# Reading a minibinder interface on the arginine repressor

The target is the arginine repressor from Gemmatimonadota.

Target sequence: MPGRPGARICASVPRGGVSDKSERQSAIREIVAARDVASQEELRRQLNKRGWAVTQSTLSRDLHELRLARIPDSSGKTRYAFSEAAPEDNAPQLAGLLPQLLVGVESVQVMVVVRTVASGAQPVAAALDSASWPDVLGTLAGDDTVLIICRSPQGRDRIVKRLRNYLRPPS

Starting minibinder: SAEIYVYERGDRVVVEIRMNGKRYYIAKRDFPPRFFRVMRALAERGVRVYFDRSDRNASRLLEVLEELARLLRRR

A model of the two together, with the target as the first chain:
Amino acid sequence: MPGRPGARICASVPRGGVSDKSERQSAIREIVAARDVASQEELRRQLNKRGWAVTQSTLSRDLHELRLARIPDSSGKTRYAFSEAAPEDNAPQLAGLLPQLLVGVESVQVMVVVRTVASGAQPVAAALDSASWPDVLGTLAGDDTVLIICRSPQGRDRIVKRLRNYLRPPS
Amino acid sequence: SAEIYVYERGDRVVVEIRMNGKRYYIAKRDFPPRFFRVMRALAERGVRVYFDRSDRNASRLLEVLEELARLLRRR
Repeated sequence: MPGRPGARICASVPRGGVSDKSERQSAIREIVAARDVASQEELRRQLNKRGWAVTQSTLSRDLHELRLARIPDSSGKTRYAFSEAAPEDNAPQLAGLLPQLLVGVESVQVMVVVRTVASGAQPVAAALDSASWPDVLGTLAGDDTVLIICRSPQGRDRIVKRLRNYLRPPS
Repeated sequence: SAEIYVYERGDRVVVEIRMNGKRYYIAKRDFPPRFFRVMRALAERGVRVYFDRSDRNASRLLEVLEELARLLRRR
């Protein structure tokens, strides 16, 4: 055990930079993995203990992006759990890759076509697969094009909105 | 509306996607199970998927069609 457990005050750790979202989401994963969390309010309290002050709307967005859902246990109480067991549901691949690789997004019916830089399609498709977004039925990737099949037109719209968040807002 | 054309070119099977007045190409040499689930999902959702069987050298395309038929039979 390295050092004293009571020396956890980290006043020397400045927080509030623009890259804080990835670290906050990692903290959410750790909390949910370590304990049964029954509500967003409890999750927010646990985040506060770790130095994260978040609004309910920010937290709700984080839970959606992380694929955390309320799942009833055997006693009828609900707790947050991953809706699907993915090997790495930590989508740093999406947050780190998509802004660098995405060129464009188009859609029709239940299809989304993502354009990428040359050789970007396979990493993007792998990242989408690892993220296990519930609206995605499957992906097919070539060199600079990814085809995404969505469960429904409503799911398609959600996917397009999420992907466009990784593009520059004004095009 | 969208149309998808699947054909063999050289040692690859090409998935050509036509939508919104544009064409997109995905060429594959390996066909993991996900590929076939995507093809099935497209057909079940009303996207037209056309397989070009006129090329007599389409041995890889024939493999794709046989596996797709097997997956559709299993449900």

Every structure and binding verdict here is a prediction drawn from a modelled interface, not a measurement.

## The binder's loops and first helix

Round 1. Is predicted binding worse or better with the binder mutations F to Q at position 31 and R to E at position 53?

Result: Worse, so the starting design remains the baseline, the best design so far. Neither loop position holds a steady contact with the target, before or after. The binder shifts, its R34 gaining contact with target T139 and its A2 leaving target M111, but no direct contact of the mutated residues explains the decline.

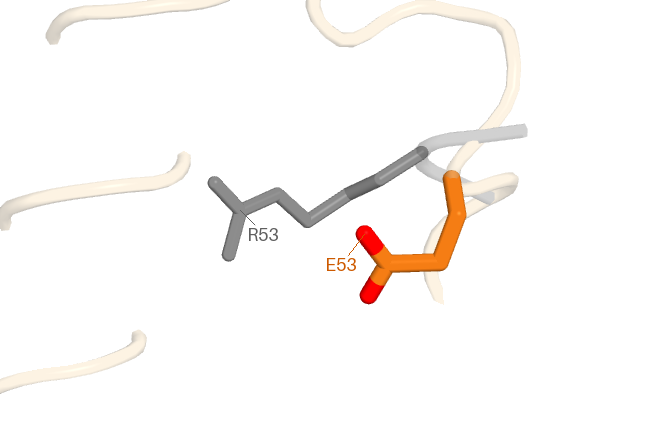
R to E at position 53, with the old binder overlaid on the new pose: old side chain gray, new orange, and no target residue (otherwise blue) near enough to draw. Here and below, any dashes link polar atoms that lie close in one sampled model; the text counts only contacts that most of the models share.

Round 2. Are R to F at position 34 and F to Y at position 35 favourable or unfavourable for binding?

Result: Strongly unfavourable, by prediction. In the first helix, binder R34 forms a salt bridge with target D129, whereas the uncharged F34 only grazes target T139. Y35 still rests against target L140, while binder A2 loses target M111. The broken charge pair is a plausible cause, though the added hydroxyl beside a leucine may also cost something.

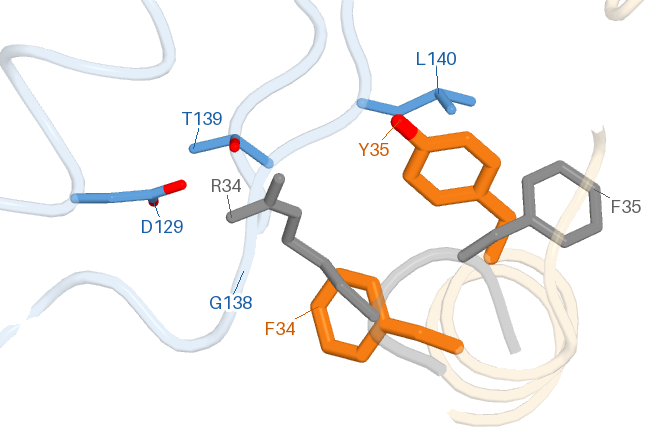
R to F at position 34 and F to Y at position 35, with target D129, G138, T139 and L140.

Round 3. Would A to R at position 2, with F to Y at position 35, count as affinity maturation?

Result: No, predicted affinity erodes sharply. Binder loop residue R2 keeps a hydrogen bond to target Q109 and contact with M111, and adds V108. Binder Y35 stays on target L140, and R45 gains a hydrogen bond to the backbone of target R151. These contacts do not explain the loss, but Y35 now features in two large declines, which makes it a suspect.

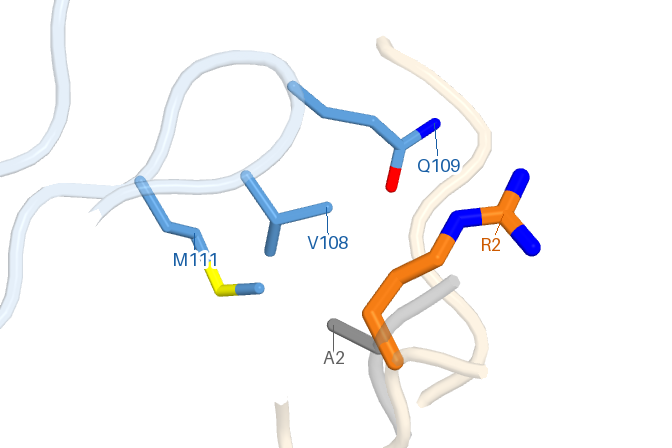
A to R at position 2 near target V108, Q109 and M111, with the old binder overlaid on the new pose.

## The binder's strands and their neighbours

Round 4. Suppose we introduce A to P at position 2, Y to P at position 25, K to I at position 28 and F to L at position 35. What happens to binding?

Result: It is predicted to weaken. Binder P2 lies against target V108, Q109 and M111 but loses alanine's backbone hydrogen bond. In the third strand, I28 trades a hydrogen bond to the backbone of target A141 for contact with L140, which binder L35 now scarcely reaches. P25 loses a faint contact with target T145, and the pose shifts. Proline lacks a backbone NH and may disturb the strand.

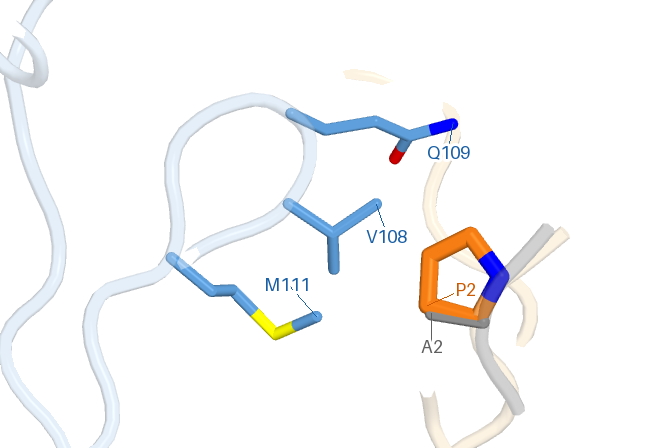
A to P at position 2 near target V108, Q109 and M111, with the old binder overlaid on the new pose.

Round 5. Is binding worse or better with A to W at position 2 and I to Y at position 17?

Result: Far worse in the prediction, with no reliable placement of the binder. In the baseline, A2 sits against target M111, and second-strand I17 against target V113 and L147. Both replacements are bulky aromatics, so crowding is a reasonable guess, though either could be responsible.

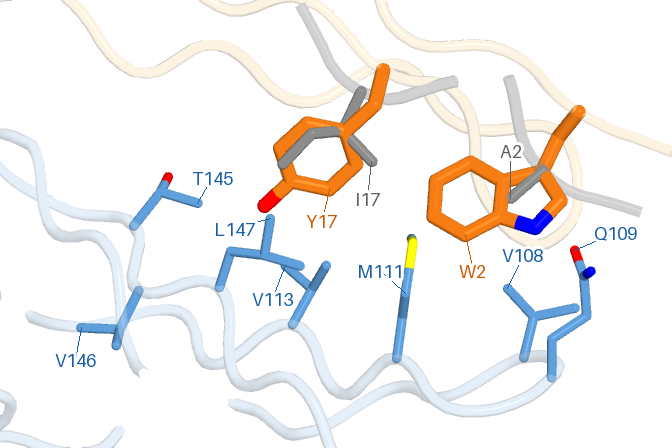
A to W at position 2 and I to Y at position 17, overlaid on the earlier pose near target Q109, M111, V113 and L147.

Round 6. Are M to S at position 19 and N to L at position 20 favourable or unfavourable?

Result: Very unfavourable for predicted binding, and the pose becomes uncertain. Binder M19, on the second strand, spans target E106, S107, V108 and V113, while loop residue N20 hydrogen-bonds to the backbone of target S107. Serine is probably too short to cover that patch, and leucine's side chain cannot form hydrogen bonds.

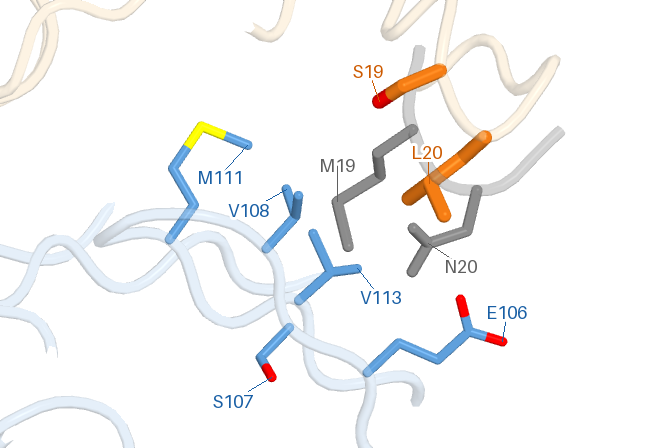
M to S at position 19 and N to L at position 20, overlaid on the earlier pose near target E106, S107, V108 and V113.

Round 7. Would affinity mature with V to I at position 15, I to Y at position 17, K to D at position 28 and R to M at position 34?

Result: No, computed affinity falls steeply, and no trustworthy pose emerges. Binder V15 only brushes target L140 in the baseline. More seems at stake elsewhere: tyrosine again replaces I17, aspartate reverses the charge beside target A141, and methionine cannot form the salt bridge to target D129.

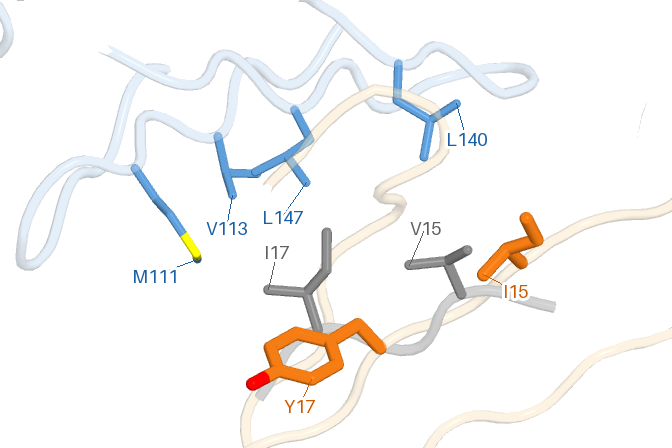
I to Y at position 17 and V to I at position 15, overlaid on the earlier pose near target M111, V113, L140 and L147.

## Around target D129 and E106

Round 8. Suppose the binder takes R to K at position 34, F to L at position 35, L to I at position 61 and L to A at position 72. What happens?

Result: Little change in predicted binding, so the baseline stays. In a shifted pose, binder K34 keeps the salt bridge to target D129 and adds hydrogen bonding to T139, while L35 barely reaches target L140. Positions 61 and 72, on the second helix, make no steady target contact. A gain at 34 may offset a loss at 35.

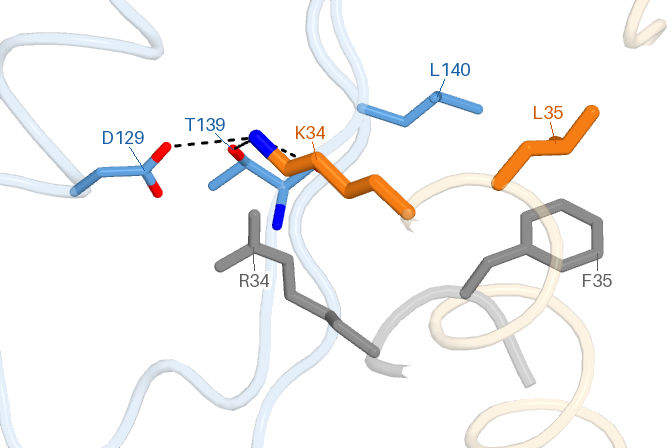
R to K at position 34 and F to L at position 35 near target D129, T139 and L140, with the old binder overlaid on the new pose.

Round 9. Is binding worse or better with M to N at position 19 and R to S at position 34?

Result: Much worse, as modelled. Of methionine's partners, binder N19 retains only target V108, and S34 loses the bridge to target D129. The binder moves, separating its A2, I17 and N20 from target M111, V113 and S107 respectively. Shortening two anchors together seems to loosen their neighbours too.

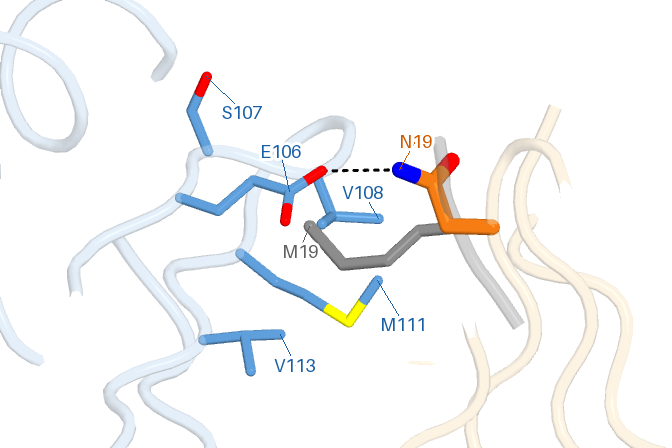
M to N at position 19, with target E106, S107, V108, M111 and V113.

Round 10. Are A to P at position 2, Y to F at position 24, F to Q at position 31 and R to K at position 34 together favourable or unfavourable?

Result: Favourable for predicted binding, and all four enter the baseline. The pose shifts, and binder P2 exchanges a backbone hydrogen bond for broader packing across target V108, Q109 and M111. Third-strand F24, lacking tyrosine's hydroxyl, keeps target V113 and R115 and adds E106. K34 preserves the bridge to target D129 and hydrogen-bonds to T139, while binder Q31 has no steady partner. Only F24 is new to us, but the others previously came in different company, so none earns sole credit.

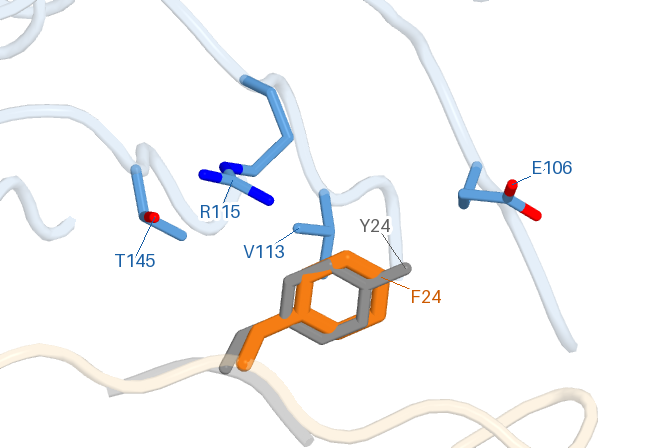
Y to F at position 24, with target E106, V113, R115 and T145.

## The first helix and the adjoining loop

Round 11. Would R to K at position 45 and V to I at position 47 be considered affinity-maturing?

Result: Yes, predicted affinity improves, and both join the baseline. Binder K45, on the first helix, keeps target V110 and exchanges L137 for R151, hydrogen-bonding to its backbone. A backbone carbonyl can accept a bond from lysine even when its own side chain is positive. Loop residue I47 stays on target M111, perhaps filling the space better, while binder V38 loses target I149. Either mutation could supply the gain.

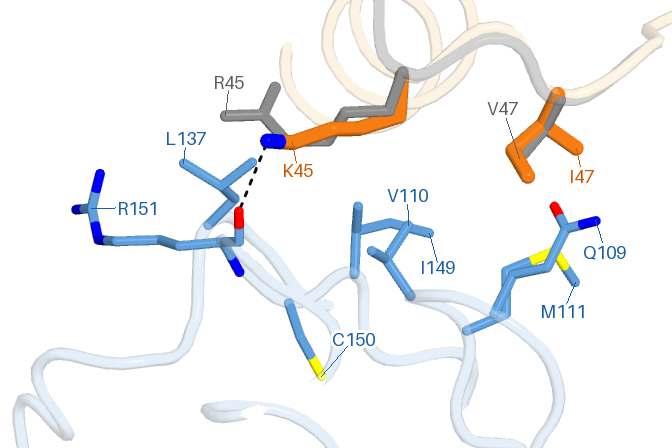
R to K at position 45 and V to I at position 47 near target V110, M111, L137 and R151, with the old binder overlaid on the new pose.

Round 12. Suppose we add L to A at position 42 and R to E at position 53. What becomes of binding?

Result: It is expected to weaken. Binder L42 reaches from the helix to target M111 and I149, whereas alanine keeps only I149, and the pose shifts. Lost hydrophobic packing is a natural explanation, although E53, which has no steady target contact, also appears in the decline of round 1.

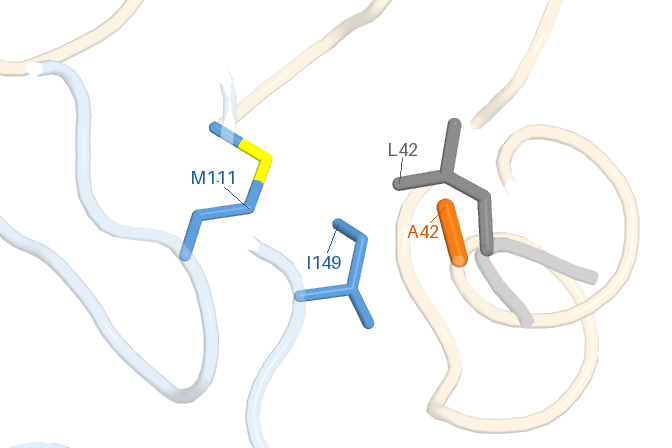
L to A at position 42, with target M111 and I149.

Round 13. Is binding worse or better with R to P at position 48 and V to I at position 49?

Result: Neither; the prediction is about the same, and the baseline stands. These loop and fourth-strand positions make no steady target contact in either form. Elsewhere, binder K34 gains packing on target T139, while binder I4 and A41 lose target M111 and L137 respectively.

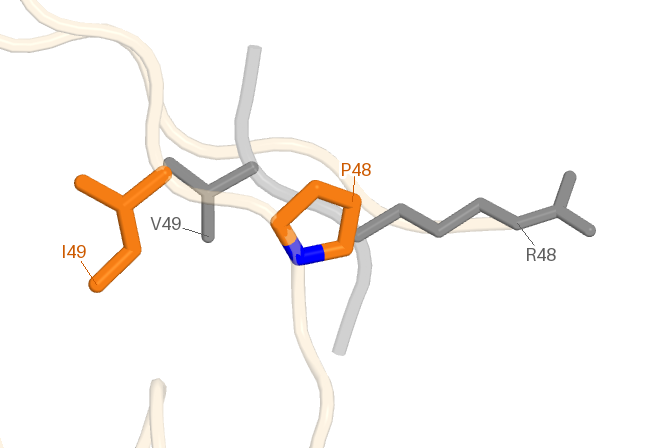
R to P at position 48 and V to I at position 49, with no target residue near enough to draw.

Round 14. Are F to L at position 35 and R to E at position 53 favourable or unfavourable?

Result: Unfavourable, by prediction. Binder L35 still meets target L140, but the pose shifts and binder V38 leaves target G138. Binder E53 grazes target A7, and binder E44 meets target V13. Leucine may support the helix less well than the larger ring, but E53 again clouds the attribution.

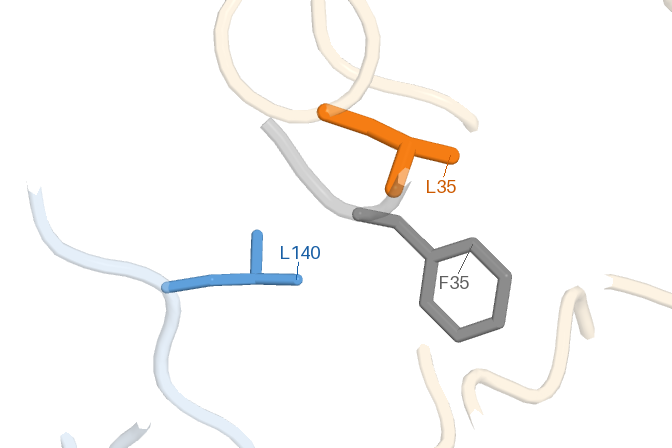
F to L at position 35, with target L140.

## Across the target's sheet

Round 15. Would F to K at position 24 and M to Q at position 39 mature affinity?

Result: No, modelled affinity drops heavily, leaving no dependable pose. Binder F24 covers target E106, V113 and R115, and a flexible lysine probably cannot replace that flat surface, even with a glutamate nearby. Helix residue M39 only skims target L140, so a polar glutamine there might instead disturb the binder's own packing.

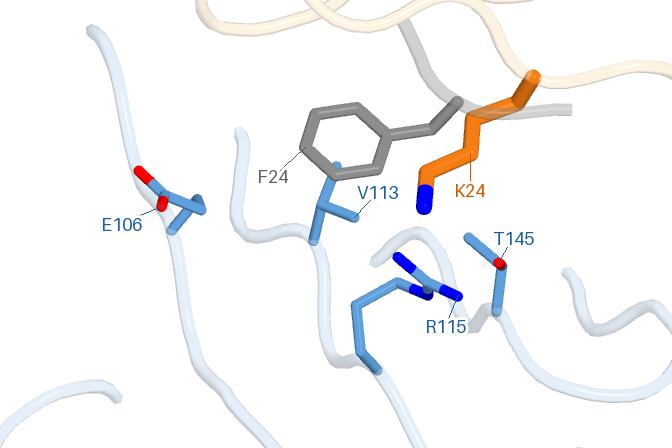
F to K at position 24, overlaid on the earlier pose near target E106, V113, R115 and T145.

Round 16. Suppose V to F at position 15 and N to I at position 20 are introduced. How does binding respond?

Result: It is predicted to weaken greatly, and the binder cannot be placed with confidence. Second-strand V15 now rests on target L140, where a ring may not fit. Isoleucine at 20, like leucine earlier, has no side-chain donor for the backbone of target S107.

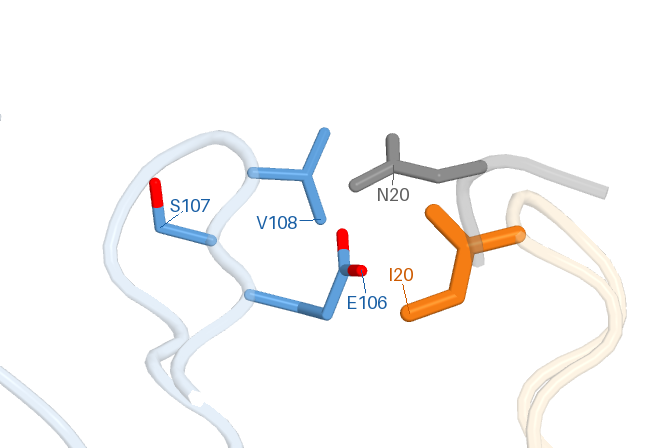
N to I at position 20, overlaid on the earlier pose near target E106, S107 and V108.

Round 17. Is binding worse or better with I to W at position 17, I to M at position 26, K to F at position 28 and I to W at position 47?

Result: Far worse, as computed, with no credible pose. In the baseline, I17 meets target V113 and L147, I26 meets target L140, T145 and L147, and I47 meets target M111. Large rings probably overfill this surface, and phenylalanine cannot reproduce lysine's hydrogen bond to the backbone of target A141.

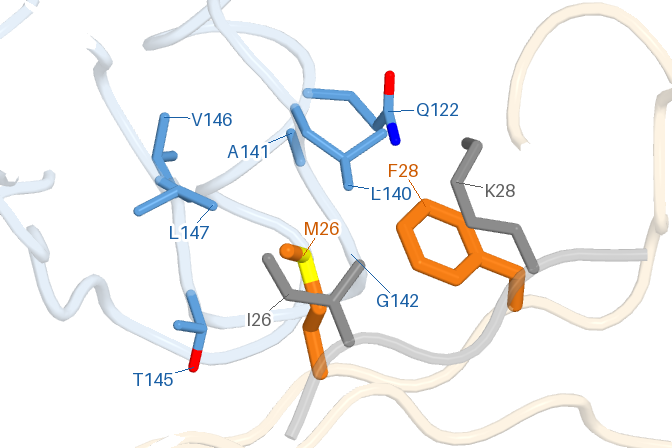
I to M at position 26 and K to F at position 28, overlaid on the earlier pose near target L140, A141, T145 and L147.

Round 18. Are P to E at position 33, K to R at position 34, F to L at position 35 and K to R at position 45 favourable or unfavourable?

Result: Unfavourable for predicted binding. Along the binder's first helix, E33 has no steady partner, R34 keeps target D129 and T139, and L35 stays on target L140. R45 returns to target L137 and gives up the hydrogen bond to R151. That loss or the smaller side chain at 35 may matter, but neither is tested alone.

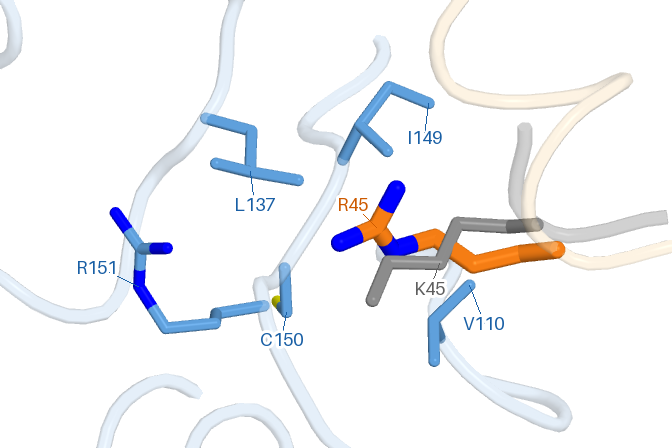
K to R at position 45, with target V110, L137, I149, C150 and R151.

## The whole interface

The best design comes from round 11, and is predicted to bind far better than the start, with a confidently modelled interface. It carries A to P at position 2, Y to F at position 24, F to Q at position 31, R to K at positions 34 and 45, and V to I at position 47.

Final sequence: SPEIYVYERGDRVVVEIRMNGKRFYIAKRDQPPKFFRVMRALAEKGIRVYFDRSDRNASRLLEVLEELARLLRRR

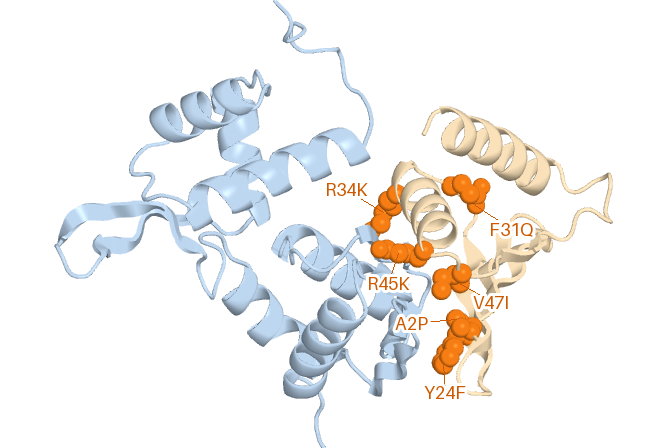
The final complex, with the target pale blue, the binder pale orange and side chains that differ from the start as orange spheres.

What does this target want from a binder? The predictions favour a closely fitted hydrophobic face against its strands. Binder I17, M19 and F24 supply a branched chain, a long flexible chain and a ring around target V113. Binder V15, I26, F35 and V38 surround target L140, while binder P2, I4, L42 and I47 enclose target M111.

Around that face, they favour positive charges and hydrogen-bond donors. Binder K22 pairs with target E106, and binder K34 with target D129 and T139. Binder N20, K28 and K45 reach the target backbone at S107, A141 and R151 respectively.

They disfavour designs with large aromatics at 15 or 17, short polar residues at 19, hydrophobic ones at 20, lysine at 24, no positive charge at 28 or 34, tyrosine at 35 or alanine at 42. Leucine at 35 and glutamate at 53 never accompany a gain. Because every round combines mutations, each of these preferences remains an inference.